An arginine on a β-strand near the N-terminus marks this site on a bacterial SET domain-containing protein. The same strand carries valine and leucine side chains, and further strands and loops complete the surface offered to a 64-residue minibinder. Every structure described here is computed rather than measured, as is every gain, loss or tie.

Target sequence: MSVQESADPSRTVVLPGREQGVELRESGDKGAGVFAVRRFRTGELVLAGAIGAELDRNDAHASQVALDRFVRHEGMMPSVNHSCDPSCGIRLNVSGAHDLFARLPITSGEEITFDYAMRNHTVDHFPARCRCGSALCRGRITGWKDLPADRRNAYQGFVAPYLLTEPPAPARPGPA

Starting binder sequence: QIIKFEIKKDKDGNYYIESEKGKKYPITEKEFKILKKNSTLYGSPEYPEYGRLMLKILKLLKNE

Backbone model:
Amino acid sequence: MSVQESADPSRTVVLPGREQGVELRESGDKGAGVFAVRRFRTGELVLAGAIGAELDRNDAHASQVALDRFVRHEGMMPSVNHSCDPSCGIRLNVSGAHDLFARLPITSGEEITFDYAMRNHTVDHFPARCRCGSALCRGRITGWKDLPADRRNAYQGFVAPYLLTEPPAPARPGPA
Amino acid sequence: QIIKFEIKKDKDGNYYIESEKGKKYPITEKEFKILKKNSTLYGSPEYPEYGRLMLKILKLLKNE
């Protein structure tokens, strides 16, 4: 039996249709990113999340969805890049996945981003250098525990609830 | 839209992806290794090379 055919893991990708208003595009030094192809108003749902797999730990390809729960999202969500001045924030939906909501008006052609600190308590599994390019850039991709109070306050209503039960945000829970 | 493909190597050492429709698209050995290293992961900001390769593949398969 000398013939070998290596069947590496198959890939299944669920893409939203173009009517949902986002698509994957090249994003310079970041490789790929998700971009708006229509206008979104503040508070509008931009990308609905769906859980594809449960994972044992947080890593570069996981999404933290509870204090002790980590998942891989299906679709474009894993391709959404970080920004320290993000266009979107997150809310957990009824399945426990992330949904992305516009924090400000978004025009066609803008990159869809969120601050990874909105879902991660601790981030030590990403590259040290942040590439978001914003004026508010922290220089590093960091988690909620390291986020300054003014940034935490700016994100009210757009942060995973399990982050809000630890210091220093004891008295002002965000909307659910 | 659901896009499925497999990452394969034939007996002659040629690397390719194969769509659900059975169409084969050649890839380089470097591309194969990038895909293999990231086979359990989708779109990672720290791996821009992987992001670009996935975008190229998805564009090919979306237009089938």

At the start, the binder's first strand pairs with that target strand through backbone hydrogen bonds, joining binder Gln1, Ile3 and Phe5 to target Leu15, Val13 and Arg11, respectively. The binder's first helix also reaches Arg11, its second helix lies against target Leu24 to Glu26, and the loop between the helices approaches target Ala60 and His61.

The first trial, L35M in the first helix, ranks about level with the starting design. The binder's Leu35 makes a backbone hydrogen bond to target Arg11. Methionine could in principle do the same, but the variant cannot be placed reliably on the target. The starting design remains the running best.

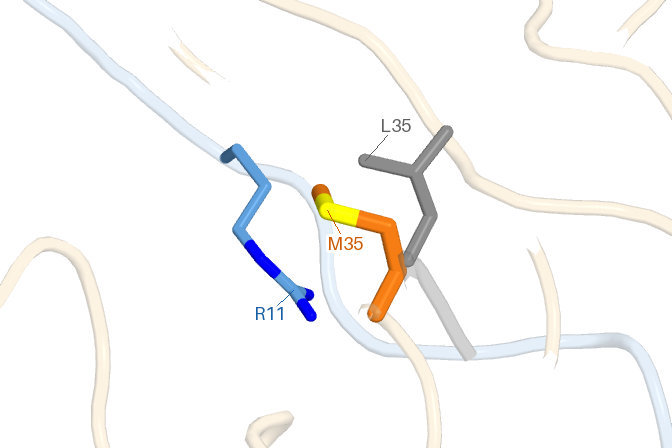
L35M beside target Arg11, with the old side chain in gray, the new one in orange and the target in blue. Each close-up shows one of several predicted models, with close polar atoms joined by dashes; the text follows the consensus of the predictions, so the two can differ.

R52L/L58F, both in the second helix, ranks worse. Binder Arg52 forms a salt bridge with target Glu26, hydrogen-bonds to the Gly28 backbone and rests on Gly31, while binder Leu58 touches target Val13. Leucine cannot supply arginine's polar interactions, a plausible cost, although the variant's pose is uncertain and either mutation could be responsible.

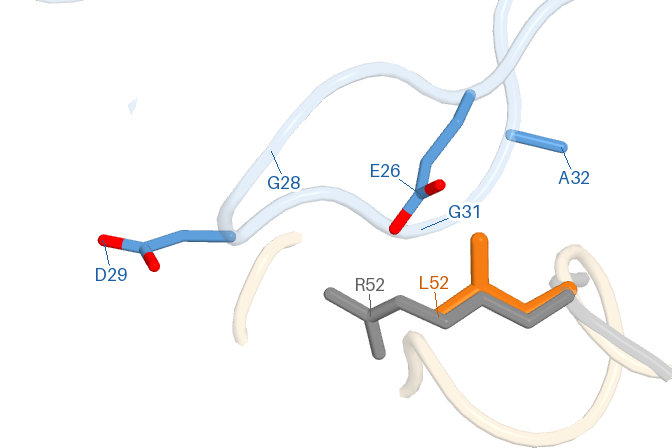
R52L overlaid on the earlier pose, with target Glu26, Gly28 and Gly31.

The loop pair L41Y/E46D leaves the ranking essentially unchanged. Binder Tyr41 reaches target His61, where leucine has no lasting contact, and the shorter acid at position 46 trades target Ala60 for Pro127. The rearranged contacts bring no evident net benefit, and neither mutation is kept.

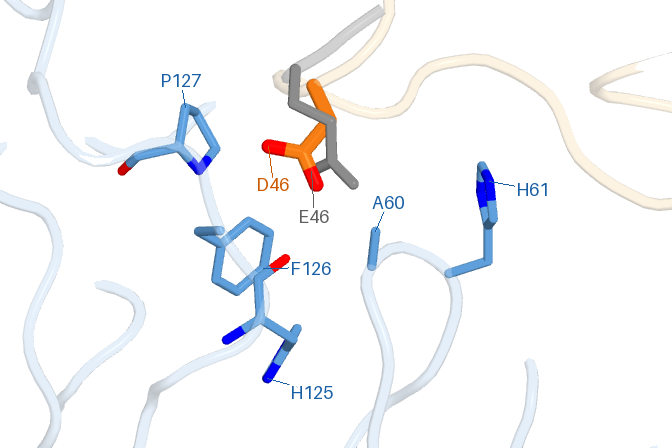
E46D with target Ala60, His61 and His125 to Pro127.

With K4H/Y47N, the prediction is again a tie. On the binder's first strand, His4 keeps lysine's contact with target Thr12 and adds a hydrogen bond to it. In the binder's loop, Asn47 gives up tyrosine's contact with target His61. The two effects may cancel, or both may be small.

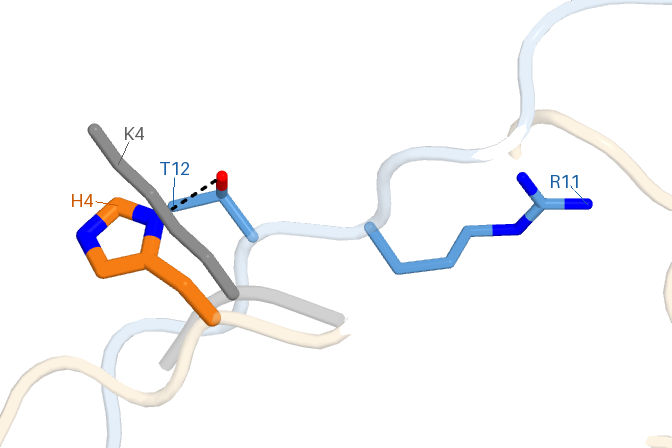
K4H beside target Arg11 and Thr12.

I3W, in the first strand, ranks about the same as the running best. Binder Ile3 pairs with the backbone of target Val13 and leans on Leu15, whereas Trp3 pairs with the Leu15 backbone. The binder shifts, bringing its Leu58 against Leu15 too, but this new seating offers no predicted advantage and is not retained.

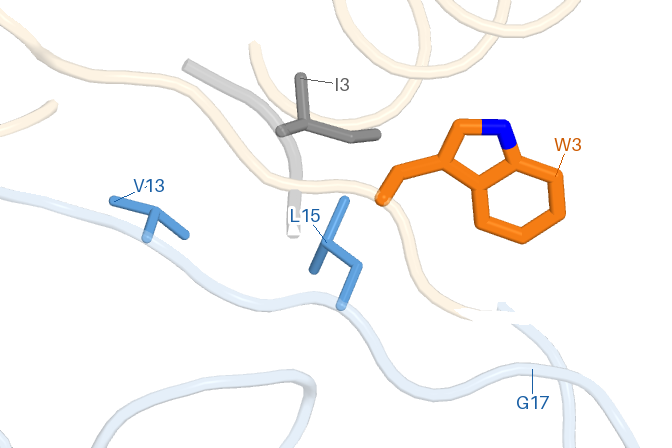
I3W with target Val13, Leu15 and Gly17.

S39P, in the loop after the first helix, comes out ahead in the prediction and becomes the running best. Binder Ser39 has no persistent partner, but Pro39 makes a backbone hydrogen bond with target Thr12. As the pose shifts, binder Phe5 meets target Val13, binder Lys36 forms a backbone hydrogen bond to target Arg11, and binder Tyr42 meets target Arg72. Proline has no amide hydrogen and must accept its bond through the carbonyl, so its ring may help by holding that group in a suitable orientation.

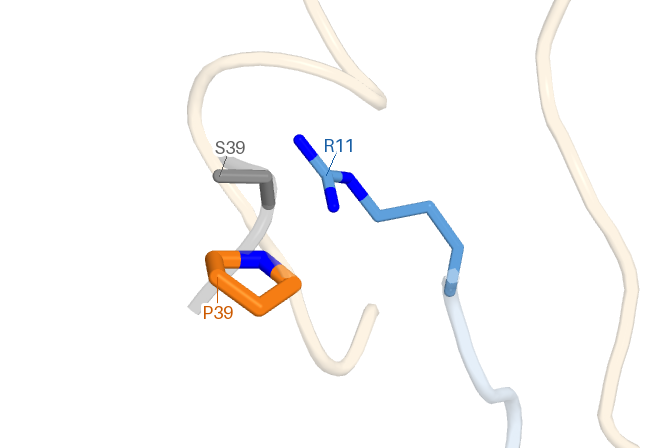
S39P near target Arg11, with the earlier binder overlaid on the new pose.

On this background, K4G ranks lower. Binder Lys4 only grazes target Arg11 and Thr12, and the variant yields no dependable pose, so contacts explain little. Since histidine appears tolerated here, the likelier problem is glycine's flexibility, which tends to destabilize a β-strand.

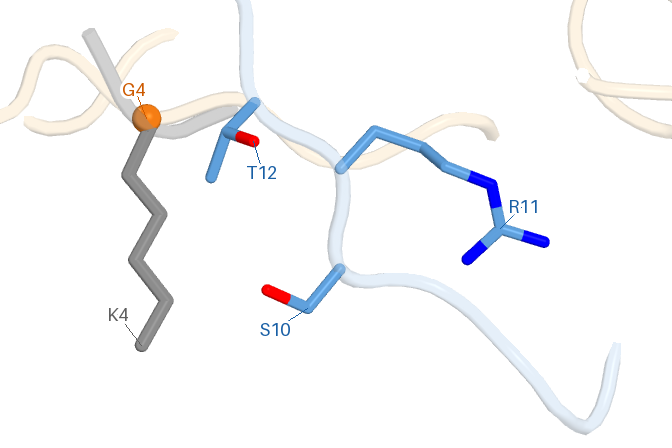
K4G overlaid on the earlier pose, with target Ser10, Arg11 and Thr12.

E6F/P39Y is predicted to bind worse. On the binder's strand, Phe6 lies against target Pro9 and Ser10, where glutamate only brushes Ser10. In its loop, Tyr39 exchanges proline's bond with target Thr12 for packing and a backbone hydrogen bond at His61. The binder moves, and the contacts its Phe5, Lys36 and Tyr42 gained with proline disappear. This suggests a cost at position 39, though the pair does not isolate it.

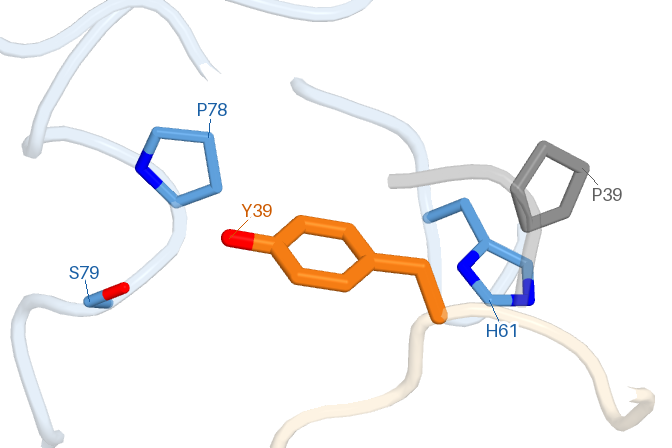
P39Y with target His61, Pro78 and Ser79, the earlier binder overlaid on the new pose.

K36W, in the first helix, ranks far higher and is carried forward. Binder Trp36 preserves the backbone hydrogen bond to target Arg11 and adds packing across Pro9, Ser10 and Arg11. A broad indole plausibly suits the proline ring and the aliphatic stem of the arginine. Along the strand, binder Ile3 gains target Gly17, binder Ile7 gains target Val13, and binder Lys9 pairs with the backbone of target Pro9. These additions apparently outweigh the lost contacts of binder Pro45, Glu46 and Pro48 with target Tyr116, Phe126 and Lys30.

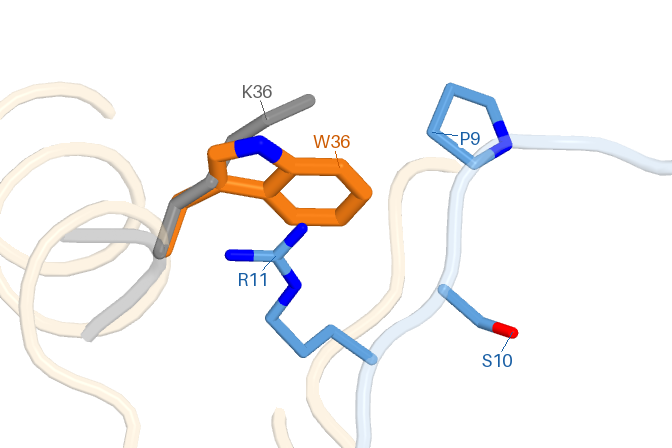
K36W with target Pro9, Ser10 and Arg11, the earlier binder overlaid on the new pose.

P39Y, now made alone, comes out far behind. In the running best, binder Pro39 bonds to the backbone of target Val14, whereas Tyr39 simply rests against Arg11. Some contacts appear elsewhere, but binder Ile2, Ile3 and Ile7 lose their packing against target Val14, Gly17 and Arg11. This trial isolates the value of proline, which probably shapes the loop so that the binder's strand can also seat well.

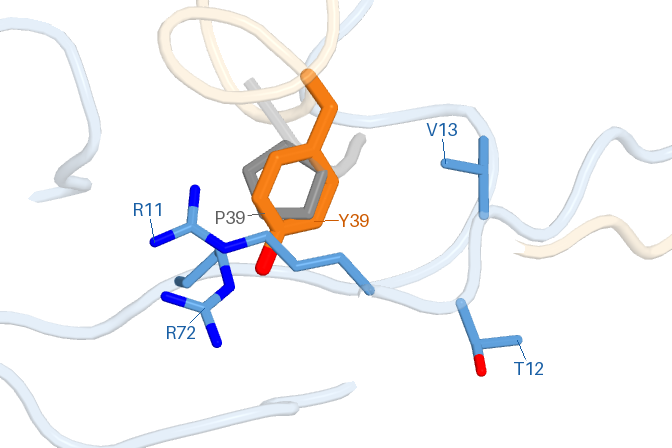
P39Y with target Arg11 to Val13 and Arg72, the earlier binder overlaid on the new pose.

The strand pair E6W/K9F is predicted to diminish binding sharply. Binder Trp6, like glutamate, touches and hydrogen-bonds to target Thr12. Binder Phe9 stays against target Pro9 but lacks lysine's backbone bond to it. Fraying at this end of the pairing could explain the drop, as could replacing two charged residues with bulky aromatics.

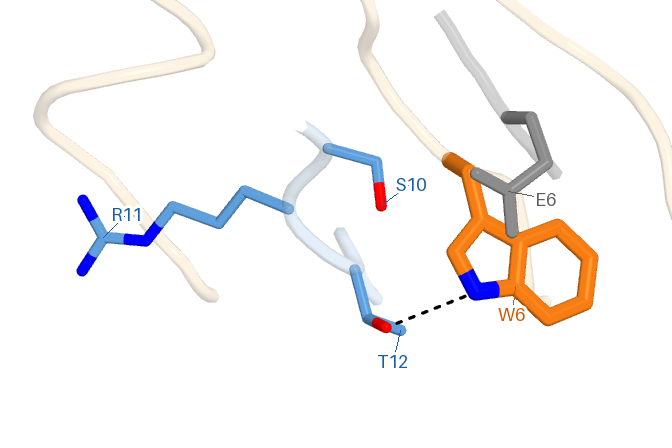
E6W beside target Ser10, Arg11 and Thr12.

E46M/L58F also ranks far worse. In the binder's loop, Met46 settles against target Ala60 and His125 to Pro127, a patch that glutamate hardly reaches. On its second helix, Phe58 extends leucine's contact with target Leu15 to Pro16 and Leu24. The broader packing does not account for the result. Both variants containing Phe58 fall behind, but neither tests it alone.

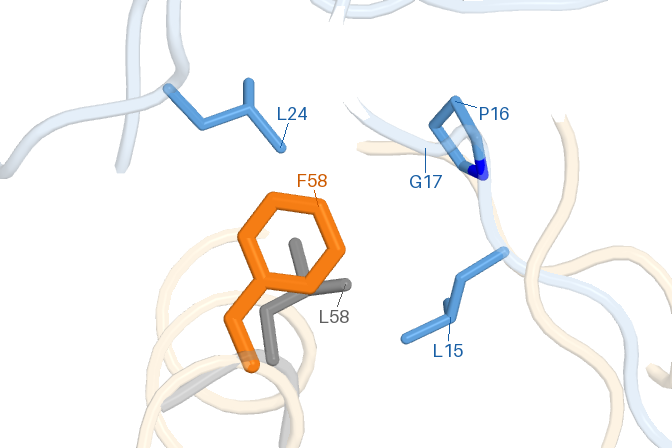
L58F with target Leu15, Pro16, Gly17 and Leu24.

F5I, in the middle of the first strand, is predicted to boost binding and joins the running best. Binder Ile5 has the same partners as phenylalanine, pairing with the backbone of target Val13 and touching Val13 and Leu15. Elsewhere, binder Ile2 and Glu46 gain target Glu74 and Pro127, while binder Met54 leaves target Leu15. The β-branched isoleucine may favor the strand conformation or fit more neatly beside the target's aliphatic side chains.

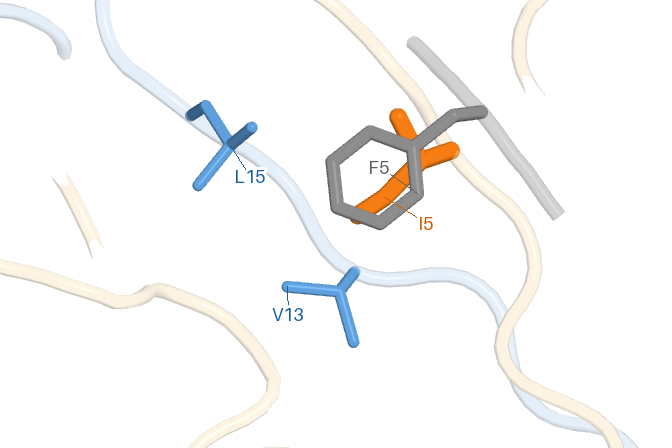
F5I beside target Val13 and Leu15.

I7Y/G51L falls far behind in the prediction. On the binder's strand, Ile7 pairs with the backbone of target Arg11 and nestles against Arg11 and Val13. On its second helix, Gly51 just skims target Ala32. Larger side chains could crowd either place, but without a trustworthy pose for the variant this remains conjecture.

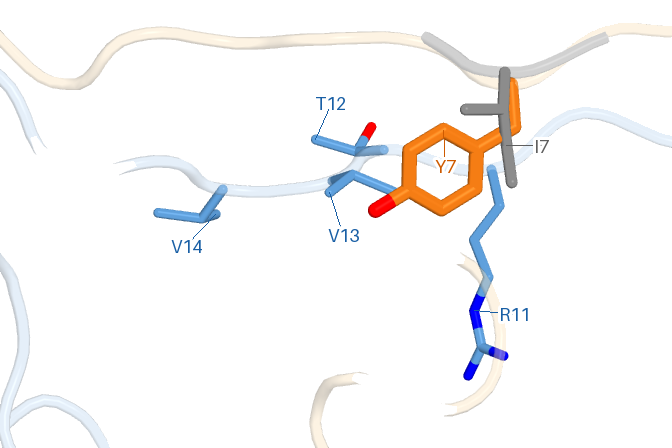
I7Y overlaid on the earlier pose, with target Arg11 to Val14.

The loop pair T40D/G43S ranks better, and both mutations are kept. Binder Thr40 makes only glancing contact with target Val14 and Arg72, whereas Asp40 forms a salt bridge with Arg72. Binder Ser43 retains glycine's backbone hydrogen bond to target Ser79, touches Ala32 and adds hydrogen bonds to the backbones of Lys30 and Ala32. Binder Leu41 loses its backbone bond with target Val14 and its contact with Leu15. Short polar groups seem well matched to this region, although the credit cannot be divided between them.

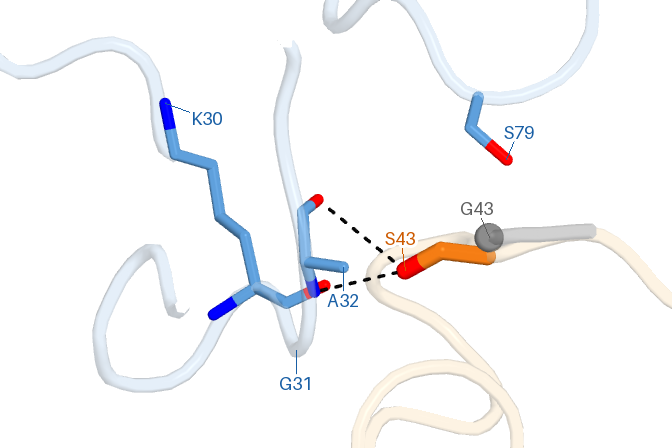
G43S with target Lys30, Gly31, Ala32 and Ser79.

P48Y, at the start of the second helix, ranks much lower. Binder Pro48 sits lightly by target Asp29 to Gly31, while Tyr48 presses against Lys30, Pro127 and Arg131. Binder Gln1 and Pro39 lose their hydrogen bonds to target Glu19 and Val14, binder Tyr42 leaves target Pro78, and binder Asp40 approaches the like charge of target Asp59. The large ring appears to gain local contact by disturbing the wider interface.

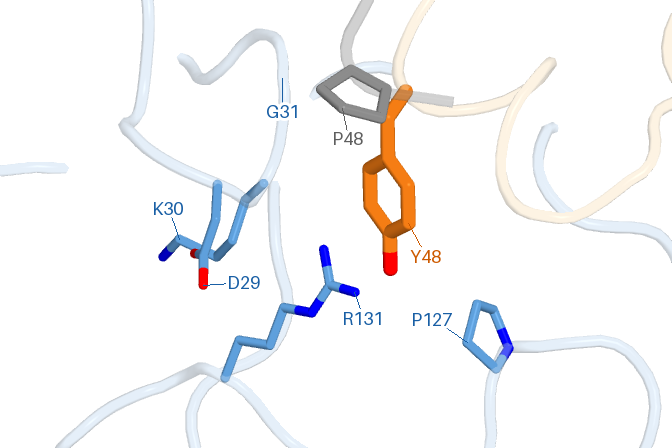
P48Y with target Asp29 to Gly31, Pro127 and Arg131.

K11E, in the loop after the first strand, makes no appreciable difference to the ranking and is not adopted. Binder Lys11 scarcely meets target Asp8, and Glu11 places a negative charge near that acid. Solvent may screen the repulsion at this edge of the interface.

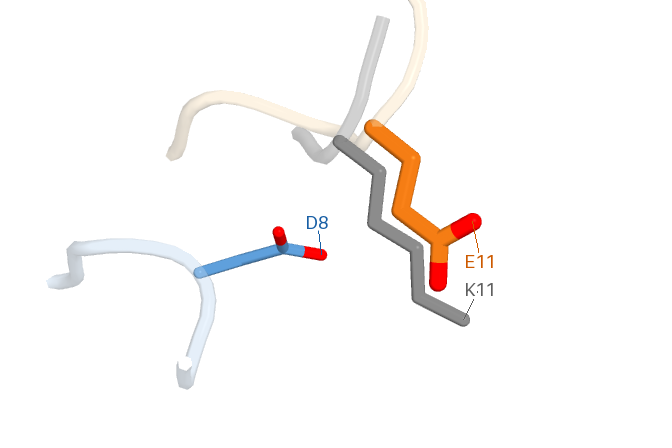
K11E beside target Asp8.

The best design overall carries F5I/K36W/S39P/T40D/G43S. It ranks far above the start, and its interface is predicted with confidence.

Final binder sequence: QIIKIEIKKDKDGNYYIESEKGKKYPITEKEFKILWKNPDLYSSPEYPEYGRLMLKILKLLKNE

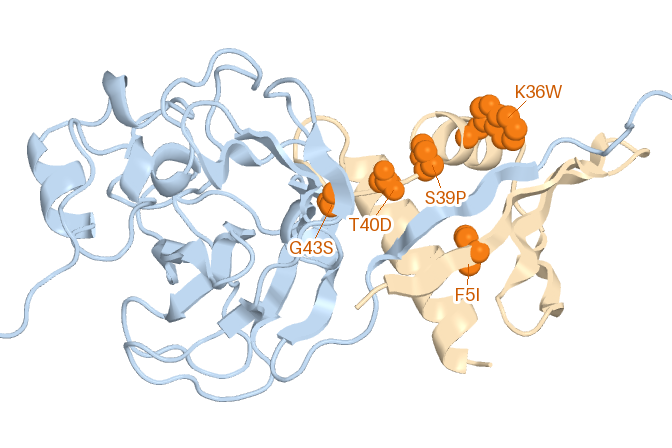
The final complex, with the target in pale blue, the binder in pale orange and the side chains that differ from the start as orange spheres.

The predictions favor a binder that extends the target's strand into a sheet. Binder Gln1, Ile3, Ile5, Ile7 and Lys9 pair with the backbones of target Gly17, Leu15, Val13, Arg11 and Pro9, a register two residues away from the starting one. Isoleucine is preferred to phenylalanine at binder position 5, while a large aromatic suits position 36, where tryptophan covers target Pro9 to Arg11. In the binder's loop, the favored residues are proline at 39 and, taken together, an acid at 40 facing target Arg72 and a small hydrogen-bond donor at 43 facing the backbone of target Lys30 and Ala32. Nonpolar Met54, Leu55, Ile57 and Leu58 on the binder's second helix cover the patch around target Leu15 and Leu24.

The predictions disfavor glycine at binder position 4 and tyrosine in place of Pro39 or Pro48. Less certainly, because these mutations come in pairs, they argue against aromatics at 6, 7, 9 and 58 and against nonpolar replacements for the binder's Glu46, Gly51 and Arg52. Added bulk is favored only at position 36, and elsewhere the designs that rank best rely on compact side chains and intact backbone pairing.